Side-chain substitutions in an antibody designed against a GntR family regulator

The target was a GntR family transcriptional regulator from Micromonosporaceae, possibly a single domain of that protein. Its site comprised parts of two helices, a short strand and the neighbouring loops. The structures and binding outcomes described here were all computational estimates, and none was measured.

Target sequence: MDELIKDLLRRIEVGEFQPGSQIPSTQELSDHYDVSVSTIHRAVAKLRGQGVLVGRPGRGVFVAESTRR

Starting antibody Fv: VH: EVQLVQSGAEVKKPGASVKVSCKASGYSFTANSYHWVRQAPGQGLEWIGYIGLRLGIRTYRRKFQGRVTMTADTSTSTVYMELSSLRSEDTAVYYCARKYGDRLGFAYWGQGTLVTVSS VL: DVQVTQSPSSLSASVGDRVTITCRSSQSLQFADGIYLLSWYLHKPGKAPQLLIYEANKLQSGVPDRFSGSGSGTDFTLTISSLQPEDFATYYCQQSQYNPWTFGQGTKVEIK

Co-folded model of the target and the binder:
């Protein structure tokens, strides 16, 4: 869990996933990290609690972005 | 144990600004996001926005965009919310709040800060 | 914005009564199988809100088990099985699935 969260954060921080962009699907992340879909959901929930990820209607999970001035 | 301690009550005139502080203790400050919620007299709870410290994200509800600024000082483990161009309808109790771990409810709340805007 | 609407706006009840409050979301709050991002809070004047229920049906630590949450999709219920004197307060539901996060209008539970 902690290693998965660390790596996903690192991918976001280096710009693999830009602010406002959609992250890979739960199934894609499950395959990539070789963990259950449940494990991905818990990791995503933690990153949403940290304000890193957000949900958008209809299409999954996105990297958070700051509101324009 | 997590505690969120807010600054004291403020009385402001229309057109002024107010800056409310929320000091966090008992946990990792930078691994969290801090939300602001207000309640005007006779009204319900209203989410204002949040500051996410991990990536420096500041997300504001559209009605407050242009008037609200959220900042943090890591050396004092304090987050701030500044609301400018105050109107009488901004009179409210302002709360800071945060989550616990992967639980997506506000488990921790500050005690609230009454901001009164009057002539 | 995703709206959450509570019903009723207020109710009168006596100690020992079973109380039911509903919350309806304009869109599904499903995060994962069996997980819905809806929370319930208790709020008294002069005090901070208190989290009662998270993820629709999970009881927050330190909250008495007379409080329970149920529901799925767009329809959710908070139940107080036997109302106690300290439960006279205003209750709010809140969705955290979509930005902006939104609260219901509140349900005031008053002494009969």
């Amino acid at each position: 869990m902690d290693e998965l969260i660390k790596d996903l954060l690192r991918r976001i921080e280096v710009g693999e996933f830009q602010p406002g962009s959609q992250i890979p699907s739960t199934q894609e992340l499950s395959d990539h990290y070789d963990v259950s879909v449940s494990t991905i959901h818990r990791a995503v929930a933690k990153l949403r609690g940290q304000g890193v990820l957000v949900g958008r209607p209809g299409r999954g999970v996105f990297v958070a972005e700051s509101t324009r001035r | 144990e997590v505690q969120l301690v807010q600054s004291g009550a403020e009385v402001k005139k229309p057109g002024a600004s107010v800056k409310v502080s929320c000091k966090a203790s008992g946990y990792s400050f930078t691994a969290n996001s801090y939300h602001w919620v207000r309640q005007a007299p006779g009204q319900g709870l209203e989410w204002i926005g949040y500051i996410g410290l991990r990536l420096g994200i500041r997300t504001y509800r559209r009605k407050f965009q242009g008037r609200v600024t959220m900042t943090a000082d890591t050396s004092t483990s304090t987050v701030y919310m500044e609301l400018s161009s105050l109107r009488s309808e901004d009179t409210a109790v302002y709360y800071c709040a945060r989550k616990y771990g992967d639980r997506l409810g506000f488990a921790y709340w500050g005690q609230g800060t009454l901001v009164t805007v009057s002539s | 914005d995703v709206q959450v609407t509570q019903s009723p706006s207020s109710l009168s009840a006596s100690v020992g009564d079973r109380v039911t409050i509903t919350c309806r979301s304009s869109q599904s709050l499903q995060f994962a199988d069996g997980i819905y991002l809806l929370s319930w809070y208790l709020h008294k004047p002069g005090k901070a809100p208190q989290l009662l229920i998270y993820e629709a049906n999970k009881l927050q630590s330190g909250v008495p088990d007379r409080f329970s949450g149920s529901g799925s999709g767009t329809d959710f219920t908070l139940t107080i099985s036997s109302l106690q004197p300290e439960d006279f307060a205003t209750y709010y539901c809140q969705q955290s699935q979509y930005n902006p996060w939104t609260f219901g209008q509140g349900t005031k539970v008053e002494i009969k």

Residues were numbered sequentially along each chain, not by an antibody numbering scheme. Antibody residues are marked heavy or light, and all others belong to the target.

The first variant carried heavy p.Gly56Asp in CDR-H2, where the glycine had only grazed target Ser66. The prediction was probably no real difference in affinity from the starting design. The aspartate stayed just as marginal to Ser66, which suggested that there was room for a side chain here but little for it to engage. The substitution was not kept.

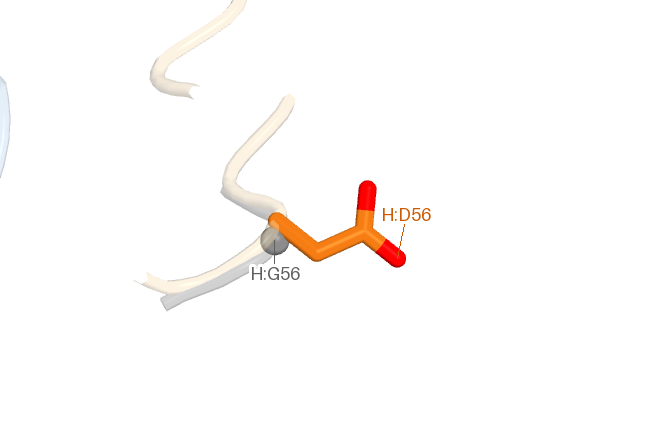
Heavy p.Gly56Asp is shown with the old side chain in gray and the new in orange, with no target residue (blue in other close-ups) near enough to be drawn. Only one of the repeated predictions is pictured each time, with dashes for its possible hydrogen bonds; the text counts only contacts that most of the models share.

Heavy p.Leu55Thr altered the adjacent leucine, which had rested against target Val52. Set against the best design so far, still the starting one, this variant was predicted to bind more weakly. Its placement on the target was uncertain. Threonine is shorter and more polar than leucine, so it probably covered the hydrophobic valine less well.

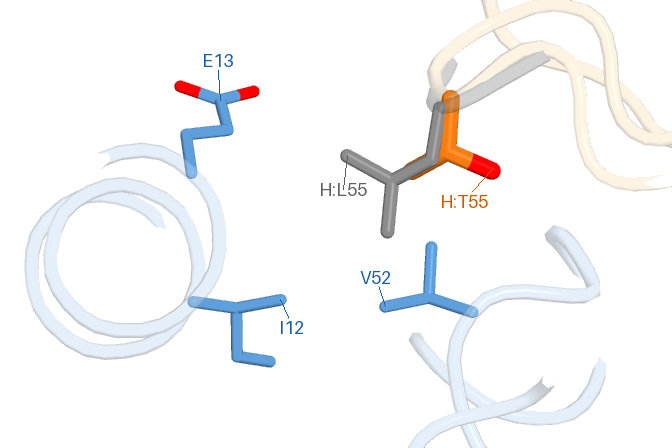
Heavy p.Leu55Thr is shown with target Ile12, Glu13 and Val52.

The next variant combined light p.Phe31Tyr and light p.Gln97Ala. The CDR-L1 phenylalanine had lain across target His41, Val44, Ala45 and Arg48, while the CDR-L3 glutamine had hydrogen-bonded to Arg48 through both backbone and side chain. The sequence containing the pair was predicted to bind more loosely, and it yielded no dependable structure of the complex. Tyrosine added a hydroxyl to a ring already fitted against a helix, and alanine removed a hydrogen-bonding amide. Either could have been responsible.

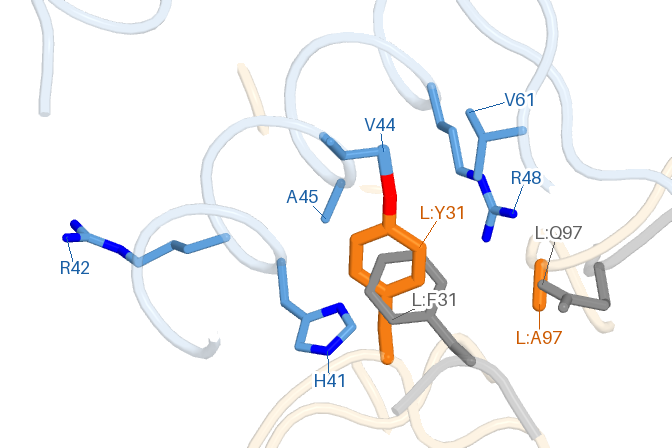
Light p.Phe31Tyr and p.Gln97Ala are shown with target His41, Arg42, Val44, Ala45, Arg48 and Val61.

Heavy p.Ser33Leu replaced a CDR-H1 serine that had hydrogen-bonded to the backbone of target Gly49. The computed outcome was a binder likely looser than the best design so far. The new contacts could not be established, but the leucine side chain cannot form that bond and may have been too bulky so near the target's main chain.

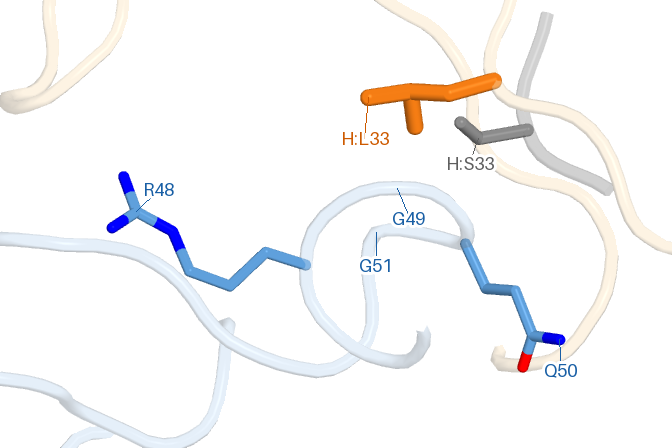
Heavy p.Ser33Leu is shown with target Arg48, Gly49, Gln50 and Gly51.

Heavy p.Tyr50Leu was made together with light p.Phe31Gln. The CDR-H2 tyrosine had covered target Gly51 and hydrogen-bonded to its backbone, and the phenylalanine had spanned the helix from His41 to Arg48. When binding was modelled, the result was a large loss relative to the best design so far. No reliable arrangement emerged. Removing both broad aromatic faces probably cost much close packing, although the share of each substitution was unknown.

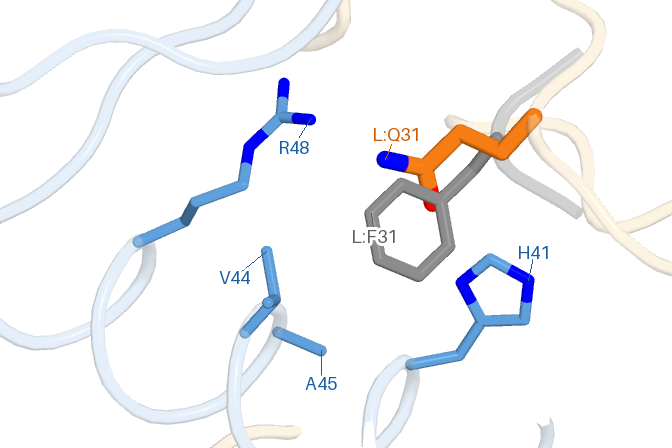
Light p.Phe31Gln is laid onto the earlier design's pose beside target His41, Val44, Ala45 and Arg48.

Light p.Leu37Tyr enlarged a CDR-L1 residue that had made only glancing contact with target Arg48. The estimate pointed to a probable loss in affinity. The tyrosine could not be placed with confidence, but its ring might have crowded an arginine already held by several antibody residues.

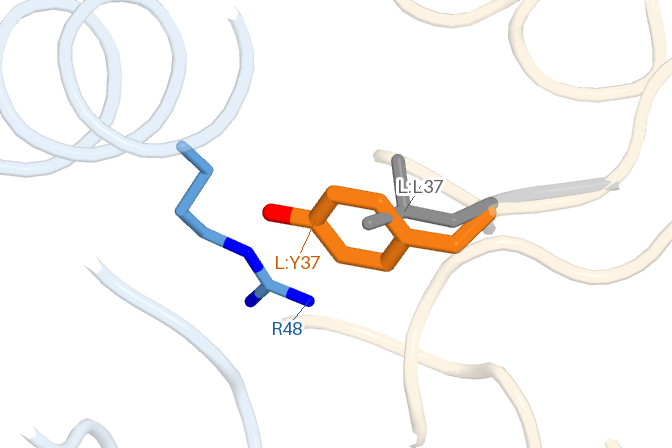
Light p.Leu37Tyr is laid onto the earlier design's pose beside target Arg48.

Heavy p.Gly52Asn added a side chain in CDR-H2, where the glycine had brushed target Gln50. Compared with the best design so far, the variant was expected to bind more weakly. Its contacts remained unresolved. Glycine permits close approach and unusual backbone angles, and asparagine may have compromised either.

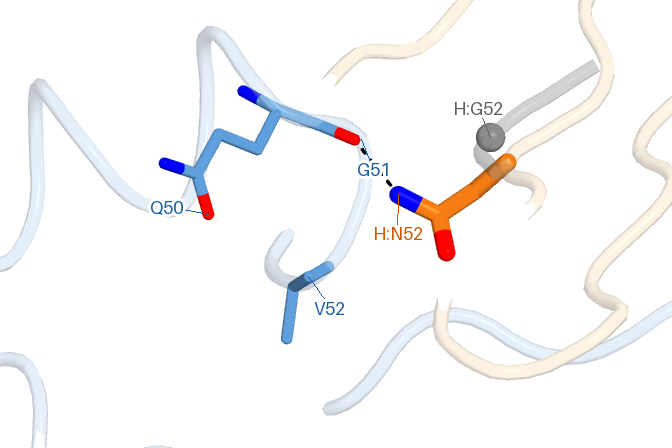
Heavy p.Gly52Asn is shown with target Gln50, Gly51 and Val52.

Heavy p.Ala31Asn was paired with light p.Tyr98Val. The CDR-H1 alanine had scarcely reached target Gln50, whereas the CDR-L3 tyrosine had leaned against Arg56 and Pro57. The sequence containing both was computed to bind more loosely, with no well-defined bound position. Aromatic rings pack well against proline and arginine, so shortening the tyrosine was a plausible cause, but it was not tested alone.

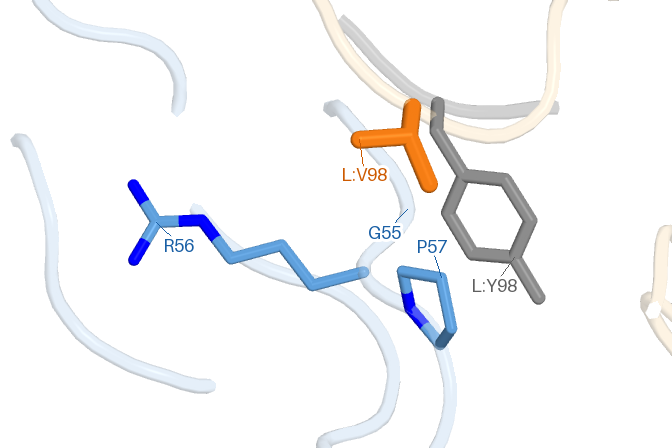
Light p.Tyr98Val is shown with target Gly55, Arg56 and Pro57.

Another variant joined heavy p.Gly56Thr to light p.Asn99Phe. The glycine had lain at the fringe of target Ser66, and the CDR-L3 asparagine against Val54. The predicted outcome was likely looser binding than in the best design so far. The geometry was too uncertain to show why. Phenylalanine may have been too large beside the target's strand, or the branched threonine may have strained a loop that had accepted aspartate.

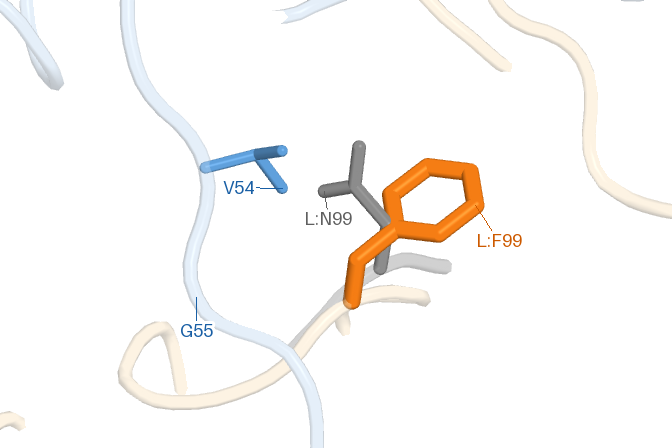
Light p.Asn99Phe is shown with target Val54 and Gly55.

Light p.Gln97Glu changed only the glutamine that had hydrogen-bonded to target Arg48. Binding was again computed, and the result was a loss relative to the best design so far. An acid beside an arginine suggests a salt bridge, but there was no trustworthy structure to show one. A charged group is costly to strip of water, and the geometry here may not have repaid that cost.

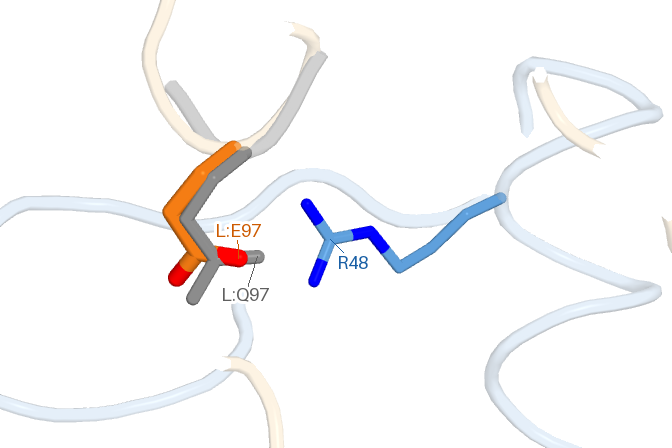
Light p.Gln97Glu is laid onto the earlier design's pose beside target Arg48.

Heavy p.Ser33Gln returned to the serine bonded to the backbone of target Gly49. The prediction read as a probable large loss in affinity, and the complex had no settled arrangement. Glutamine can form hydrogen bonds, yet like leucine it was disfavoured. Size therefore seemed a likelier problem than polarity.

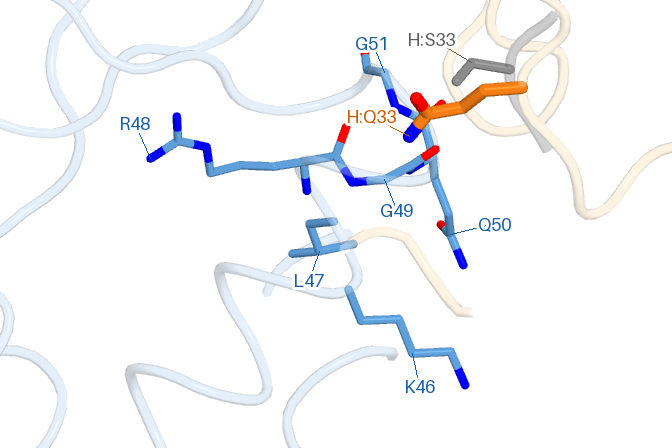
Heavy p.Ser33Gln is laid onto the earlier design's pose beside target residues Lys46 through Gly51.

Heavy p.Asp102Tyr altered a CDR-H3 aspartate that had sat against target Ala45 and Lys46. Against the best design so far, this variant was predicted to bind far more weakly. Its new contacts could not be assigned. With Arg42 and Lys46 nearby, this side of the helix probably suited a small acid much better than a large neutral ring.

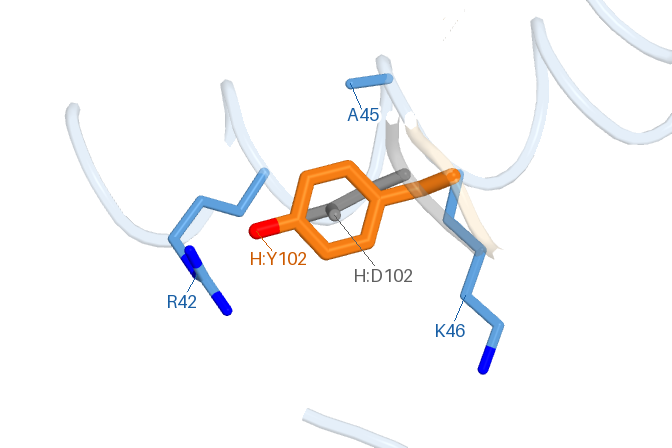
Heavy p.Asp102Tyr is laid onto the earlier design's pose beside target Arg42, Ala45 and Lys46.

Heavy p.Ser33Gln and light p.Gln97Glu were then combined, changing hydrogen-bond partners of target Gly49 and Arg48, respectively. The sequence containing them was predicted to bind more loosely than the best design so far, again without a secure placement. The loss was smaller than with heavy p.Ser33Gln alone, and no contacts were available to explain that difference.

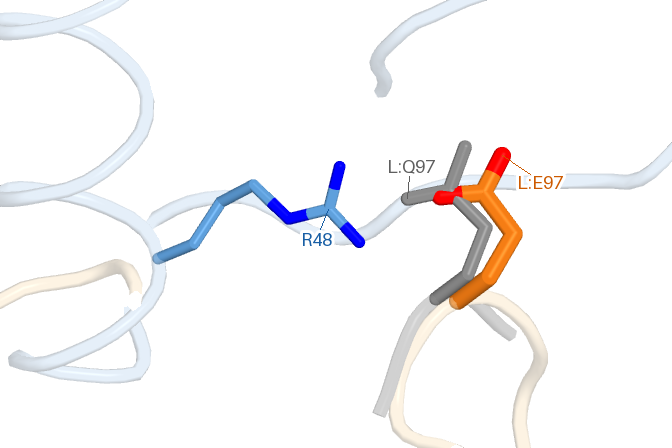
Light p.Gln97Glu from the combined variant is laid onto the earlier design's pose beside target Arg48.

Heavy p.Ala31Lys came with heavy p.Arg54Gln. The alanine had just reached target Gln50, and the CDR-H2 arginine had lain against Leu9 and Val52. The computed outcome was a binder likely on par with the best design so far, and the pair was not kept. Lysine remained peripheral to Gln50, while glutamine preserved the contacts with Leu9 and Val52. That packing probably relied on the side chain's carbon stem more than its charge, although offsetting effects could not be excluded.

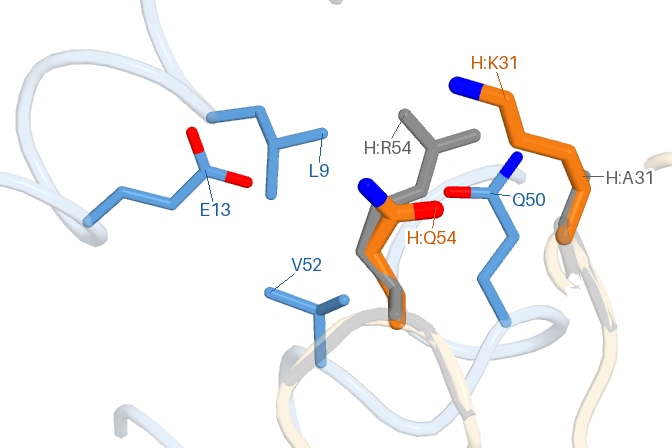
Heavy p.Arg54Gln and p.Ala31Lys are shown with target Leu9, Glu13, Gln50 and Val52.

Heavy p.Tyr50Leu was next paired with heavy p.Arg58Tyr. The tyrosine had both covered and hydrogen-bonded to target Gly51, and the arginine had used its backbone to bond with Ser66 and Thr67. Modelled binding showed a loss relative to the best design so far, and the interface was poorly defined. Backbone bonds can survive a change of side chain, and both variants containing heavy Leu50 had lost ground. Suspicion thus fell on removing heavy Tyr50, though no variant isolated it.

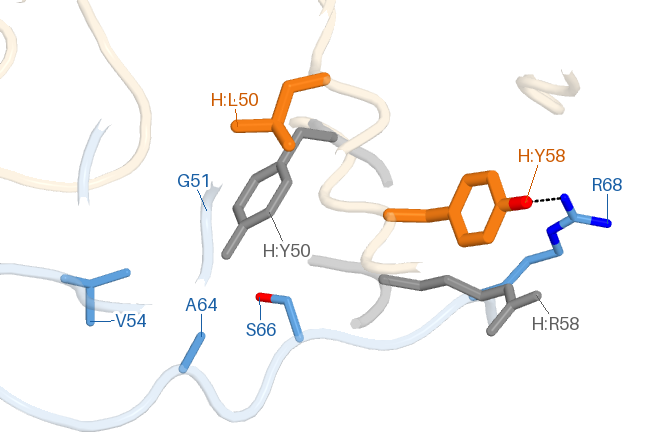
Heavy p.Arg58Tyr and p.Tyr50Leu are shown with target Gly51, Val54, Ala64, Ser66 and Arg68.

Heavy p.Ser33Ala and heavy p.Tyr34Phe each removed a hydroxyl from CDR-H1. The serine had bonded to the backbone of target Gly49, and the tyrosine had made no consistent target contact. The estimate was a probable gain in affinity, and both substitutions were carried forward in the new best design so far. Heavy Ala33 formed a hydrogen bond from its own backbone to that of Gly49, while heavy Phe34 still lacked a lasting contact. In addition, heavy Asn32 settled against Gly49 and bonded to its backbone, and heavy Leu55 reached Glu13. The loop seemed to have seated more closely, consistent with the losses from larger residues at heavy position 33, but the gain belonged to the pair.

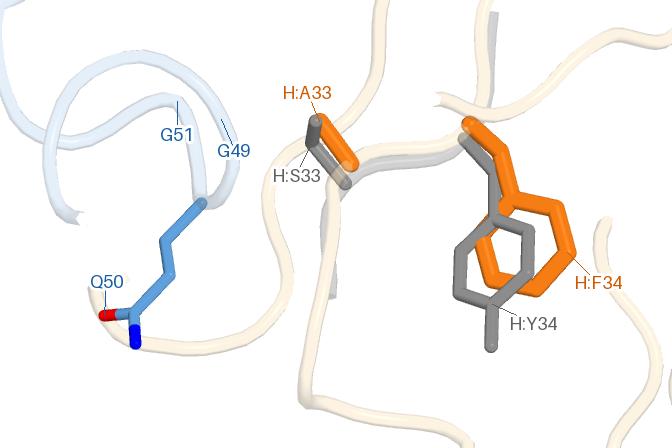
Heavy p.Ser33Ala and p.Tyr34Phe are shown with target Gly49, Gln50 and Gly51.

On that background, heavy p.Lys99Pro replaced a CDR-H3 lysine that now only skimmed target Arg48 and Gly49. Compared with the best design so far, the variant was predicted to bind far more tightly, and it was adopted. Proline made only faint contact with Gly49, and heavy Leu104 lost its packing against Ala45, so the contacts did not explain the gain. Proline may have stiffened the loop in a suitable shape, or removing a positive charge near Arg48 may have eased repulsion.

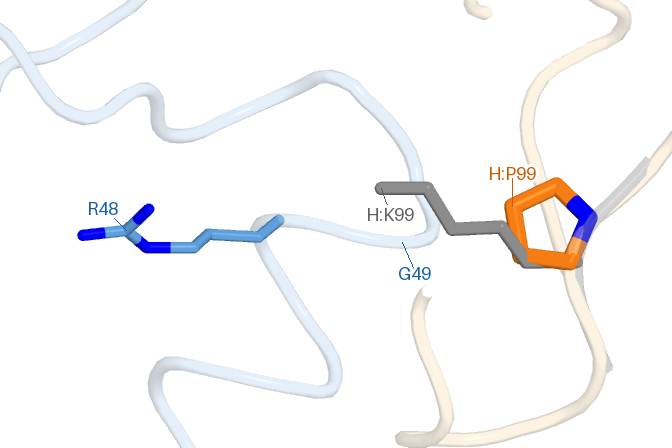
Heavy p.Lys99Pro is shown with target Arg48 and Gly49.

Heavy p.Leu104Val shortened a CDR-H3 leucine that had pressed against target Arg48. The sequence containing it was predicted to bind more loosely and was set aside. Valine still met Arg48, so no lost partner accounted for the result. The shorter side chain perhaps covered the arginine less fully.

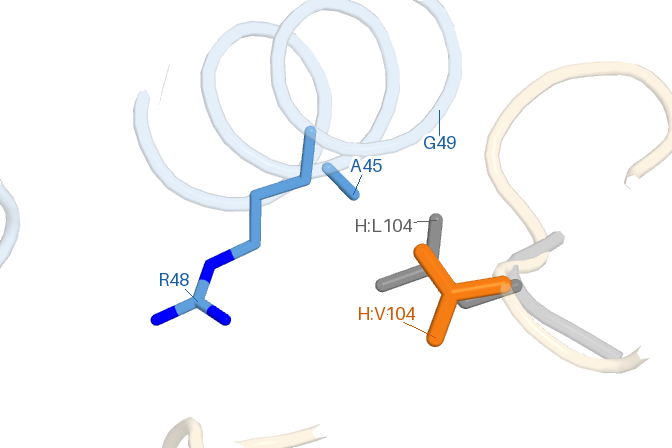
Heavy p.Leu104Val is shown with target Ala45, Arg48 and Gly49.

The best design overall carried heavy p.Ser33Ala, p.Tyr34Phe and p.Lys99Pro with an unchanged light chain. Its interface was modelled with confidence, and it was predicted to bind far better than the starting design.

Final sequence: VH: EVQLVQSGAEVKKPGASVKVSCKASGYSFTANAFHWVRQAPGQGLEWIGYIGLRLGIRTYRRKFQGRVTMTADTSTSTVYMELSSLRSEDTAVYYCARPYGDRLGFAYWGQGTLVTVSS VL: DVQVTQSPSSLSASVGDRVTITCRSSQSLQFADGIYLLSWYLHKPGKAPQLLIYEANKLQSGVPDRFSGSGSGTDFTLTISSLQPEDFATYYCQQSQYNPWTFGQGTKVEIK

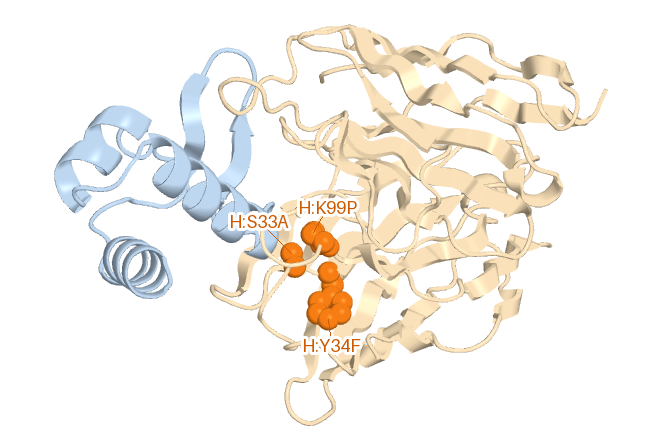
The whole final complex is shown with the target in pale blue, the antibody in pale orange and the side chains that differ from the start as orange spheres.

Taken together, the predictions favoured a binder that fitted closely around target Arg48 through Gly51. Heavy Asn32 and a small residue at heavy 33 bonded to the backbone of Gly49, and heavy Tyr50 to that of Gly51. Alanine at heavy 33 with phenylalanine at 34, glycine at heavy 52 and proline at heavy 99 were preferred, perhaps for the room and loop shape they provided. Target Arg48 was best served by neutral light Gln97, with leucine at heavy 104 and light 37. A small acid suited heavy 102, where aspartate formed a salt bridge with Arg42 in the final model.

Around this centre, the predictions favoured hydrophobic heavy Leu55 against Val52, and backbone bonds from heavy Arg58 and Tyr60 held the target's Ser66 and Thr67. They also supported keeping the rings of heavy Tyr50, light Phe31 and light Tyr98, and the compact light Asn99, though only on the evidence of paired substitutions. Heavy positions 31, 54 and 56 tolerated some change without benefit. The changes to avoid, by these predictions, were added bulk near target Arg48 through Gln50, shorter side chains at the packing leucines, a neutral ring in place of heavy Asp102, and an acid at light 97 despite the arginine beside it.